# Fitting a nanobody to the helical face of HPr

The surface this nanobody covers is formed by two helices and their neighbouring loops, where exposed hydrophobic side chains lie beside a histidine and several charged residues. It belongs to an HPr family phosphocarrier protein from Bacillaceae.

Target sequence: MMEQEITVTIKDGLHARPAADLVKKLGTVSSAVQLYSGQKEYNPKSIISLMSGTIKEGETIRVVVTGSDEEETMAWLNDFFAGKTL

Starting nanobody: QVQLVQSGGGLVQAGGSLRLSCAASVRLNNNIIVGWYRQAPGKQRELVADIFNERRINYADSGKGRFTISRDNAKNTVYLQMNRLKPEDTAVYYCHALGVLNVGDEAWGQGTQVTVSS

The predicted pose of the binder on its target:
């Protein structure tokens, strides 16, 4: 299990397009992933979950990754939330 | 497969208003996120607004307070009302649709030019 706080530097926050990119990428990893923003928990493998609230630019979120590919998954998540979209 | 046909846009003086429309070839329902993006010359395409349902609307800071996104599922159409337009709003505006049941199911409109003169 890996746990990190990540500051979201995606321009305009986690809106529909980056949320879709996140869901698509995490569909290819085996690790379980959970995001926490204040009191709200998100399942980032579900676009409906991600769109149930607002993760804003500049916000710090808590990220928990558990699985066989947790190191690679966490590294990608750090890049993703830094706004390094491919 | 999915086609988005845009209308509206054109030339307007600063302080003016425009309403952009985007008609979809498929049913717009609560399983589709719709939005508007814009791209000015030499800049990257950026969010203007998106809407999942009436409770989940997101506006980029550049147009917040001036722009309003809405959807009319009965008319299969998404709108962007743009008020108090500035020269900085000059760009090609694109509508966007994203399926929530299959996030790879994405479509873009053809683009419409908005030009705001001083």

All structures and binding effects here come from computation, not measurement. Each mutant is built on the running best and compared with it. Mutations are always in the binder, and numbering runs sequentially along each chain rather than following an antibody scheme.

## 1. Positions 58 and 103

Problem: Do arginine in place of Asn58 and isoleucine in place of Val103 raise predicted affinity?

Solution: No, predicted affinity falls. In the starting design, Asn58 of CDR2 grazes target Asp12 and His15, while Val103 of CDR3 rests against target Val23, Lys24 and Ile47. The mutant cannot be placed reliably, so contacts cannot explain the loss.

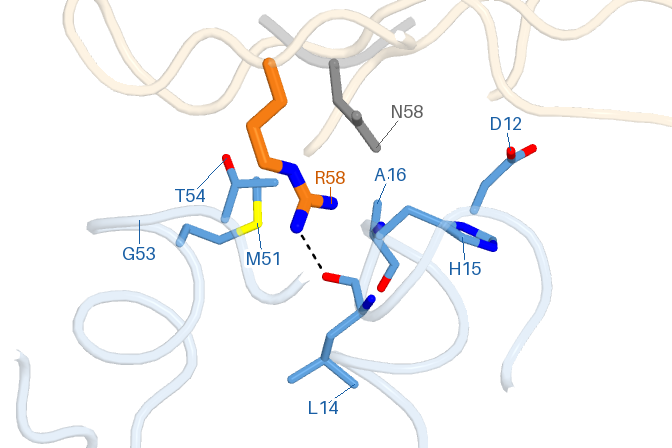
Arginine in place of Asn58, with the old side chain gray, the new one orange, and target residues including Asp12, Leu14 and His15 blue. In every panel, a dashed line is a polar contact in that particular model; a bond that most other predictions lack is treated as absent in the text.

## 2. Position 58

Problem: What is the verdict on arginine in place of Asn58 alone: tighter, looser or the same?

Solution: Looser, by prediction. Asparagine's light touch on target Asp12 and His15 again gives way to an uncertain pose. In this background the arginine is enough to do harm, and the starting design remains the running best.

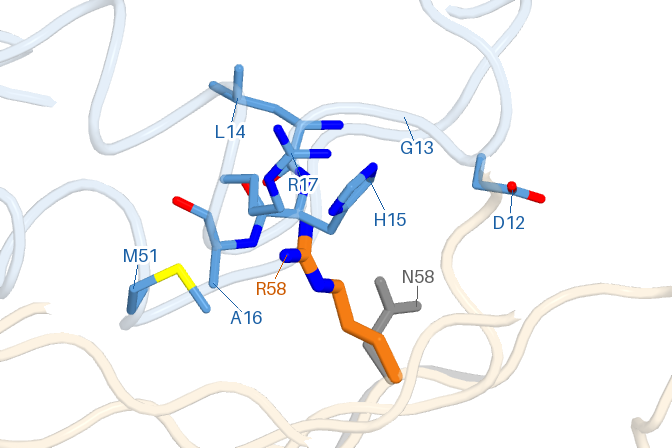
Arginine in place of Asn58, overlaid on the earlier design's pose near target Asp12, Leu14 and His15.

## 3. Positions 99 and 103

Problem: With serine in place of Gly99 and isoleucine in place of Val103, does the nanobody gain or lose affinity?

Solution: It gains predicted affinity, and both CDR3 mutations are carried forward. Position 99 has no lasting target contact before or after. Ile103 keeps valine's contacts with target Lys24 and Ile47 and trades Val23 for Ala20. The larger side chain may fill this patch better, or serine may restrain the loop, but neither is tested alone.

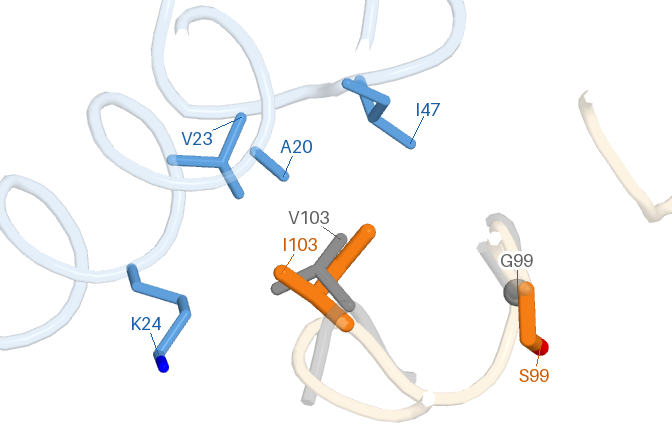
Isoleucine in place of Val103 and serine in place of Gly99, with target Ala20, Val23, Lys24 and Ile47.

## 4. Positions 52 and 98

Problem: How does a mutant with tyrosine in place of Phe52 and lysine in place of Leu98 fare against the running best?

Solution: It is predicted to fare worse. In CDR3, Leu98 sits against target Ala16 and Ala20, whereas Lys98 only brushes target Ile48 in a changed pose. In CDR2, Tyr52 loses phenylalanine's faint contact with target Ile48 and Met51. A charge plausibly suits the two alanines poorly, though the tyrosine may share the blame.

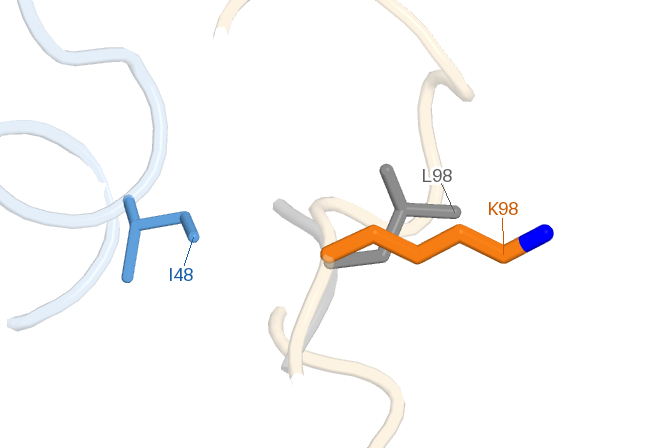
Lysine in place of Leu98 near target Ile48, with the old binder overlaid on the new pose.

## 5. Positions 58 and 98

Problem: Are isoleucine in place of Asn58 and lysine in place of Leu98 a gain-of-affinity pair?

Solution: No, predicted affinity drops sharply. No dependable pose emerges to replace Leu98's packing on target Ala16 and Ala20, or Asn58's slight contact with target Asp12, His15 and Thr54. Lysine is common to this loss and the previous one, which casts suspicion on it without isolating it.

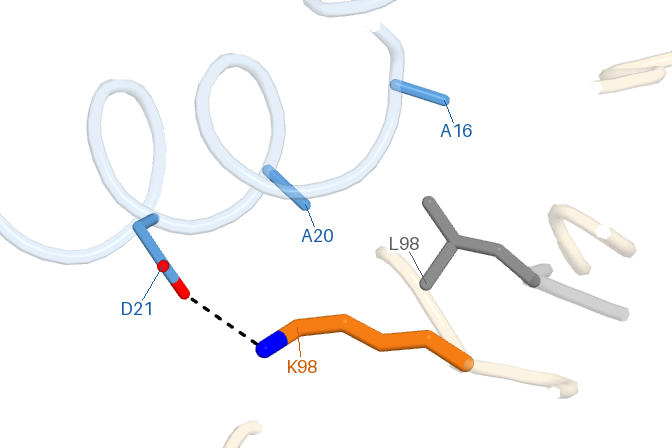
Lysine in place of Leu98, with target Ala16, Ala20 and Asp21.

## 6. Position 50

Problem: Does serine in place of Asp50 make binding tighter, looser or the same?

Solution: Modelled binding is looser. Asp50 of CDR2 hydrogen bonds to the backbone of target Ala16, while serine makes no steady contact. Ala16 lies at the start of a helix, where exposed backbone NH groups typically welcome a carboxylate. Serine probably lacks both the reach and the charge.

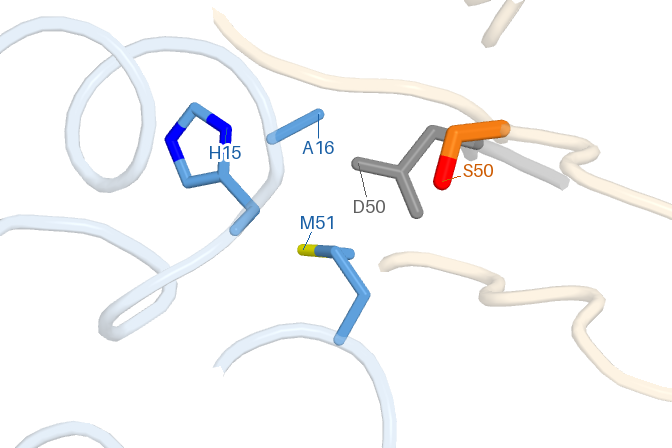
Serine in place of Asp50, with target His15, Ala16 and Met51.

## 7. Positions 50 and 96

Problem: Is affinity gained or lost with histidine in place of Asp50 and glutamine in place of His96?

Solution: A great deal of predicted affinity is lost. The pair removes the aspartate that bonds to target Ala16 and the CDR3 histidine that leans on target Arg17. With no trustworthy pose, the new contacts are unknown, but the result fits a need for Asp50.

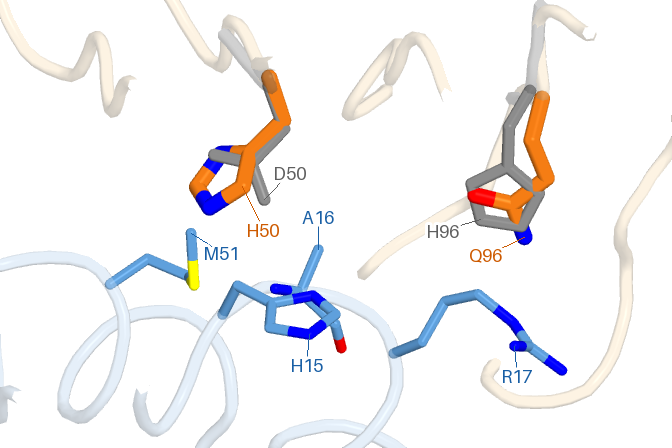
Histidine in place of Asp50 and glutamine in place of His96, overlaid on the earlier design's pose near target His15, Ala16 and Arg17.

## 8. Position 100

Problem: How does glutamate in place of Val100 compare with the running best?

Solution: It fares better in the prediction and is kept. This CDR3 valine touches only target Ile47. Glutamate preserves that contact, extends to Ile48 and hydrogen bonds to Ser46. These target residues sit where another helix begins, so a carboxylate probably suits this spot too.

Elsewhere, binder Tyr37 gains a hydrogen bond to the backbone of target Arg17. Binder Phe52 and Leu98 add packing, while Ile33 and Ile103 lose some.

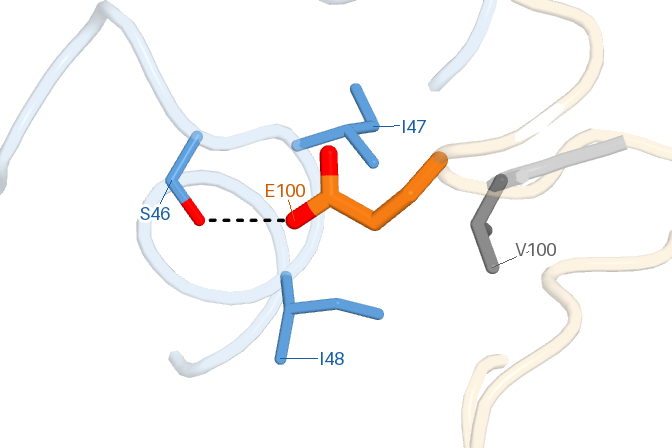
Glutamate in place of Val100, with target Ser46, Ile47 and Ile48.

## 9. Positions 33 and 52

Problem: Do tryptophan in place of Ile33 and isoleucine in place of Phe52 improve affinity?

Solution: No, they greatly reduce predicted affinity. In CDR1, Trp33 keeps target Met51 and adds Ile47, while Ile52 keeps target Met51 but loses Ile48. Binder Tyr37 and Asp50 both lose their hydrogen bonds to the target backbone, although binder Glu106 gains a salt bridge to target Lys24. The bulky tryptophan may nudge the binder off its polar anchors.

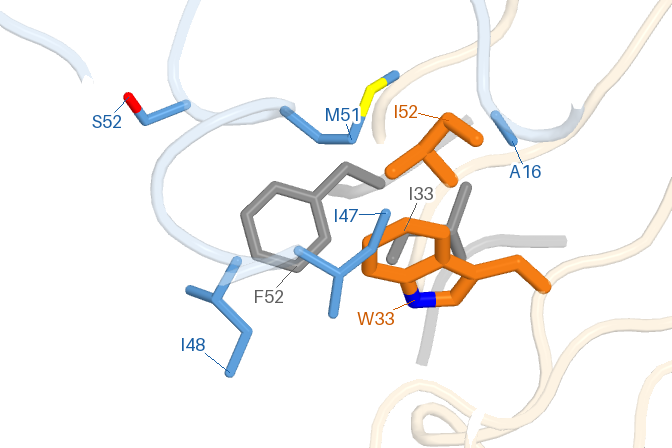
Tryptophan in place of Ile33 and isoleucine in place of Phe52, with target residues including Ile47, Ile48 and Met51.

## 10. Position 58

Problem: On the present running best, is binding tighter, looser or the same with arginine in place of Asn58?

Solution: Tighter, by prediction, and the arginine is carried forward. Where asparagine skims target Asp12 and His15, arginine lies against His15 and hydrogen bonds to the backbone of Leu14, a natural job for a long hydrogen bond donor.

The same mutation hurts in mutant 2, but the binder now carries Ser99, Glu100 and Ile103. Perhaps the altered CDR3 settles it into a position from which arginine can reach the target loop.

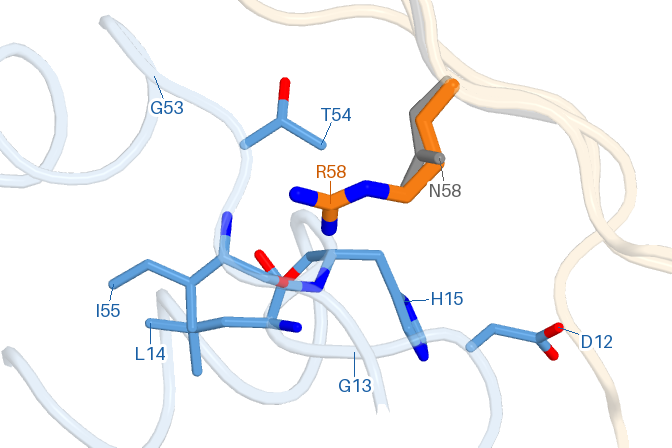
Arginine in place of Asn58, with target residues including Asp12, Leu14, His15 and Thr54.

## 11. Position 100

Problem: Does the mutant with leucine in place of Glu100 gain or lose affinity?

Solution: It loses heavily in predicted affinity. Leucine holds on to target Ile47 but gives up Ile48 and the hydrogen bond to Ser46. Binder Phe52 also comes away from target Ile48, Met51 and Ser52, and new contacts from binder Ile33, Arg56 and Ile103 do not compensate. Despite the greasy surroundings, the site seems to need glutamate's polar tip.

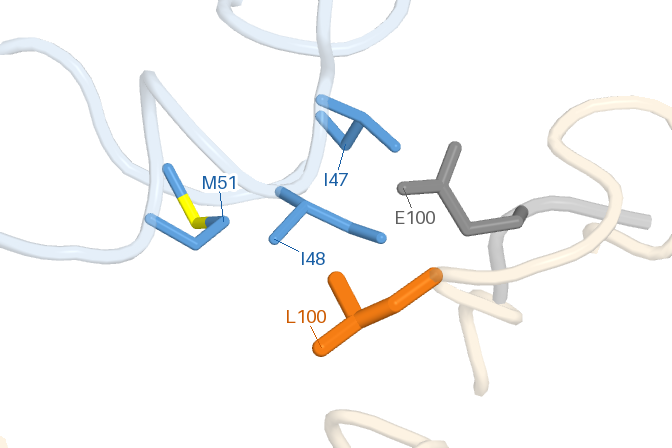
Leucine in place of Glu100 near target Ile47, Ile48 and Met51, with the old binder overlaid on the new pose.

## 12. Positions 52 and 103

Problem: How does the nanobody fare with valine in place of Phe52 and methionine in place of Ile103?

Solution: It is predicted to fare worse. Phe52 covers target Ile48, Met51 and Ser52, but valine scarcely reaches Met51. Met103 retains target Val23 and Ile47, adds Ala20, and swaps packing on Lys24 for a hydrogen bond from its own backbone. The packing lost at position 52 may outweigh these additions, though the mutations are not separated.

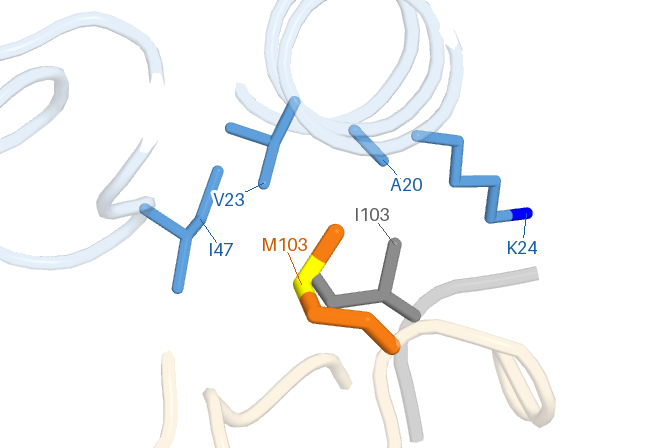
Methionine in place of Ile103, with target Ala20, Val23, Lys24 and Ile47.

## 13. Positions 34 and 52

Problem: Do methionine in place of Val34 and leucine in place of Phe52 increase affinity?

Solution: Yes, predicted affinity improves, and both join the running best. Position 34 in CDR1 makes no steady target contact either way, and Leu52 keeps target Met51 while dropping Ile48 and Ser52. Those contacts do not explain the gain. It may be indirect, since binder Ile33 now reaches target Ile47 and binder Arg58 meets target Thr54, although binder Asp61 also comes near the like-charged target Asp12.

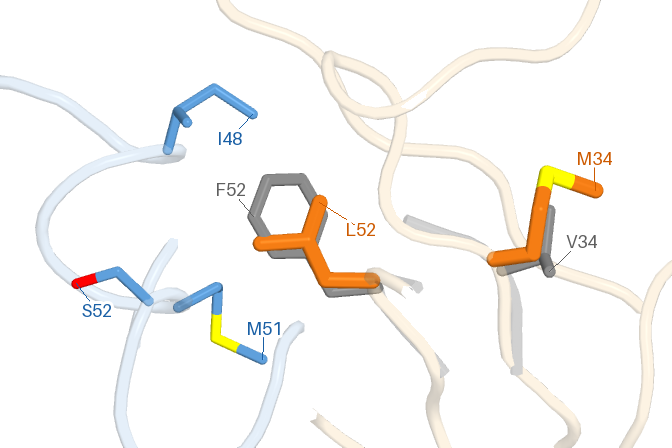
Leucine in place of Phe52 and methionine in place of Val34, with target Ile48, Met51 and Ser52.

## 14. Position 100

Problem: What is the verdict on valine in place of Glu100: tighter, looser or the same?

Solution: Far looser, as modelled. By now Glu100 hydrogen bonds to target Ser46 and to the backbone of Ile47 and Ile48, while valine merely rests on Ile47. Binder Tyr37 and Arg58 also lose bonds to the backbone of target Arg17 and Asp12, respectively. The glutamate appears to cap the helix and steady the wider interface.

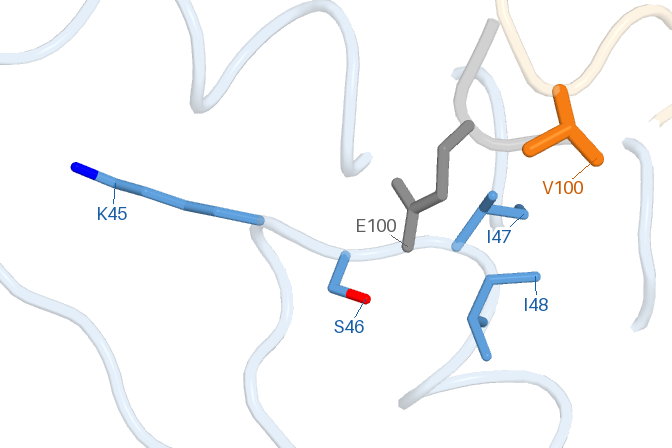
Valine in place of Glu100, with target Lys45, Ser46, Ile47 and Ile48.

## 15. Positions 50 and 96

Problem: With tyrosine in place of Asp50 and glutamine in place of His96, is affinity gained or lost?

Solution: The prediction is a large loss. Tyr50 lies against target His15 and Met51 but lacks aspartate's bond to the Ala16 backbone. Gln96 gives up histidine's packing on target Arg17 and only grazes Ala16. Binder Arg58 also loses its bond to target Leu14. Aromatic bulk seems a poor exchange for the carboxylate, though the glutamine may contribute.

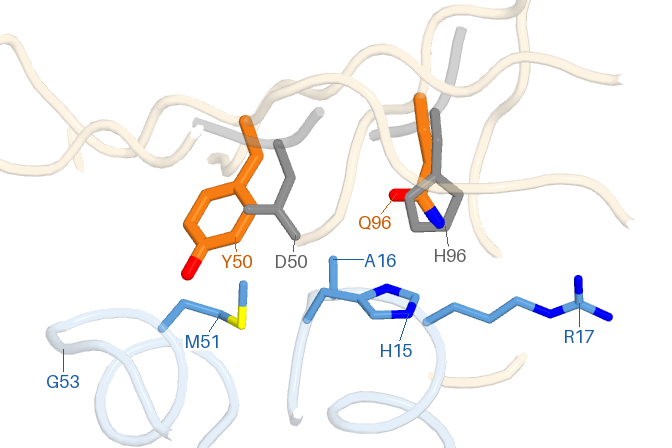
Tyrosine in place of Asp50 and glutamine in place of His96, with target residues including His15, Ala16, Arg17 and Met51.

## 16. Position 98

Problem: How does proline in place of Leu98 fare against the running best?

Solution: Far worse, according to the prediction. Leu98 spans target Ala16, Ala20 and Ile47, touching both helices, and the proline mutant has no reliable pose. Proline is shorter and constrains the backbone, so it may both remove packing and distort CDR3.

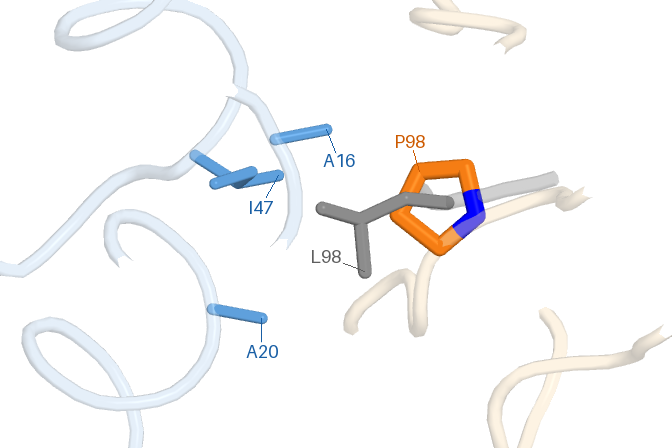
Proline in place of Leu98, overlaid on the earlier design's pose near target Ala16, Ala20 and Ile47.

## What this target wants from a binder

The overall best is mutant 13, predicted to bind far better than the starting design. It carries Met34, Leu52, Arg58, Ser99, Glu100 and Ile103.

Final nanobody: QVQLVQSGGGLVQAGGSLRLSCAASVRLNNNIIMGWYRQAPGKQRELVADILNERRIRYADSGKGRFTISRDNAKNTVYLQMNRLKPEDTAVYYCHALSELNIGDEAWGQGTQVTVSS

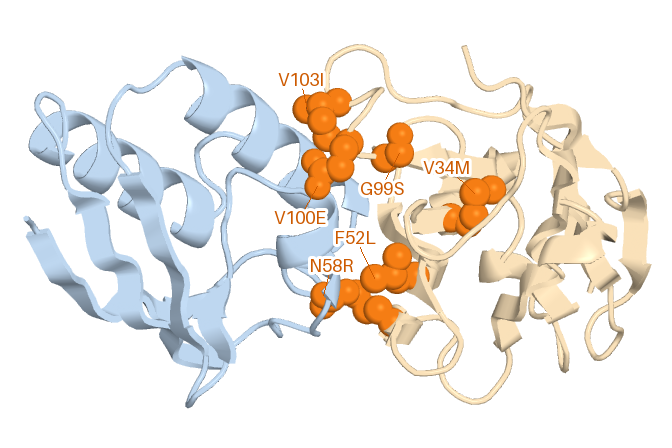
The whole final complex, with the target pale blue, the binder pale orange and the side chains that differ from the start as orange spheres.

The predictions favor a carboxylate at the start of each of the two target helices: binder Asp50 at target Ala16, and binder Glu100 at target Ser46, Ile47 and Ile48. Single mutations support both.

Around these anchors, they favor medium-sized hydrophobic side chains. Binder Leu98 bridges the helices, Ile103 covers target Val23, Lys24 and Ile47, and binder Ile33 and Leu52 share target Met51. Much of this evidence comes from paired mutations, so individual preferences are less certain.

Binder Tyr37, His96, Glu106 and Trp108 surround target Arg17 with rings and a salt bridge. Binder Arg58 bonds to the backbone of target Asp12, Leu14 and Ile55, but is favored only after the CDR3 changes.

The predictions discourage replacing either anchoring carboxylate or putting proline at position 98. More tentatively, they also argue against lysine at 98, glutamine at 96, tryptophan at 33 and a side chain as short as valine at 52.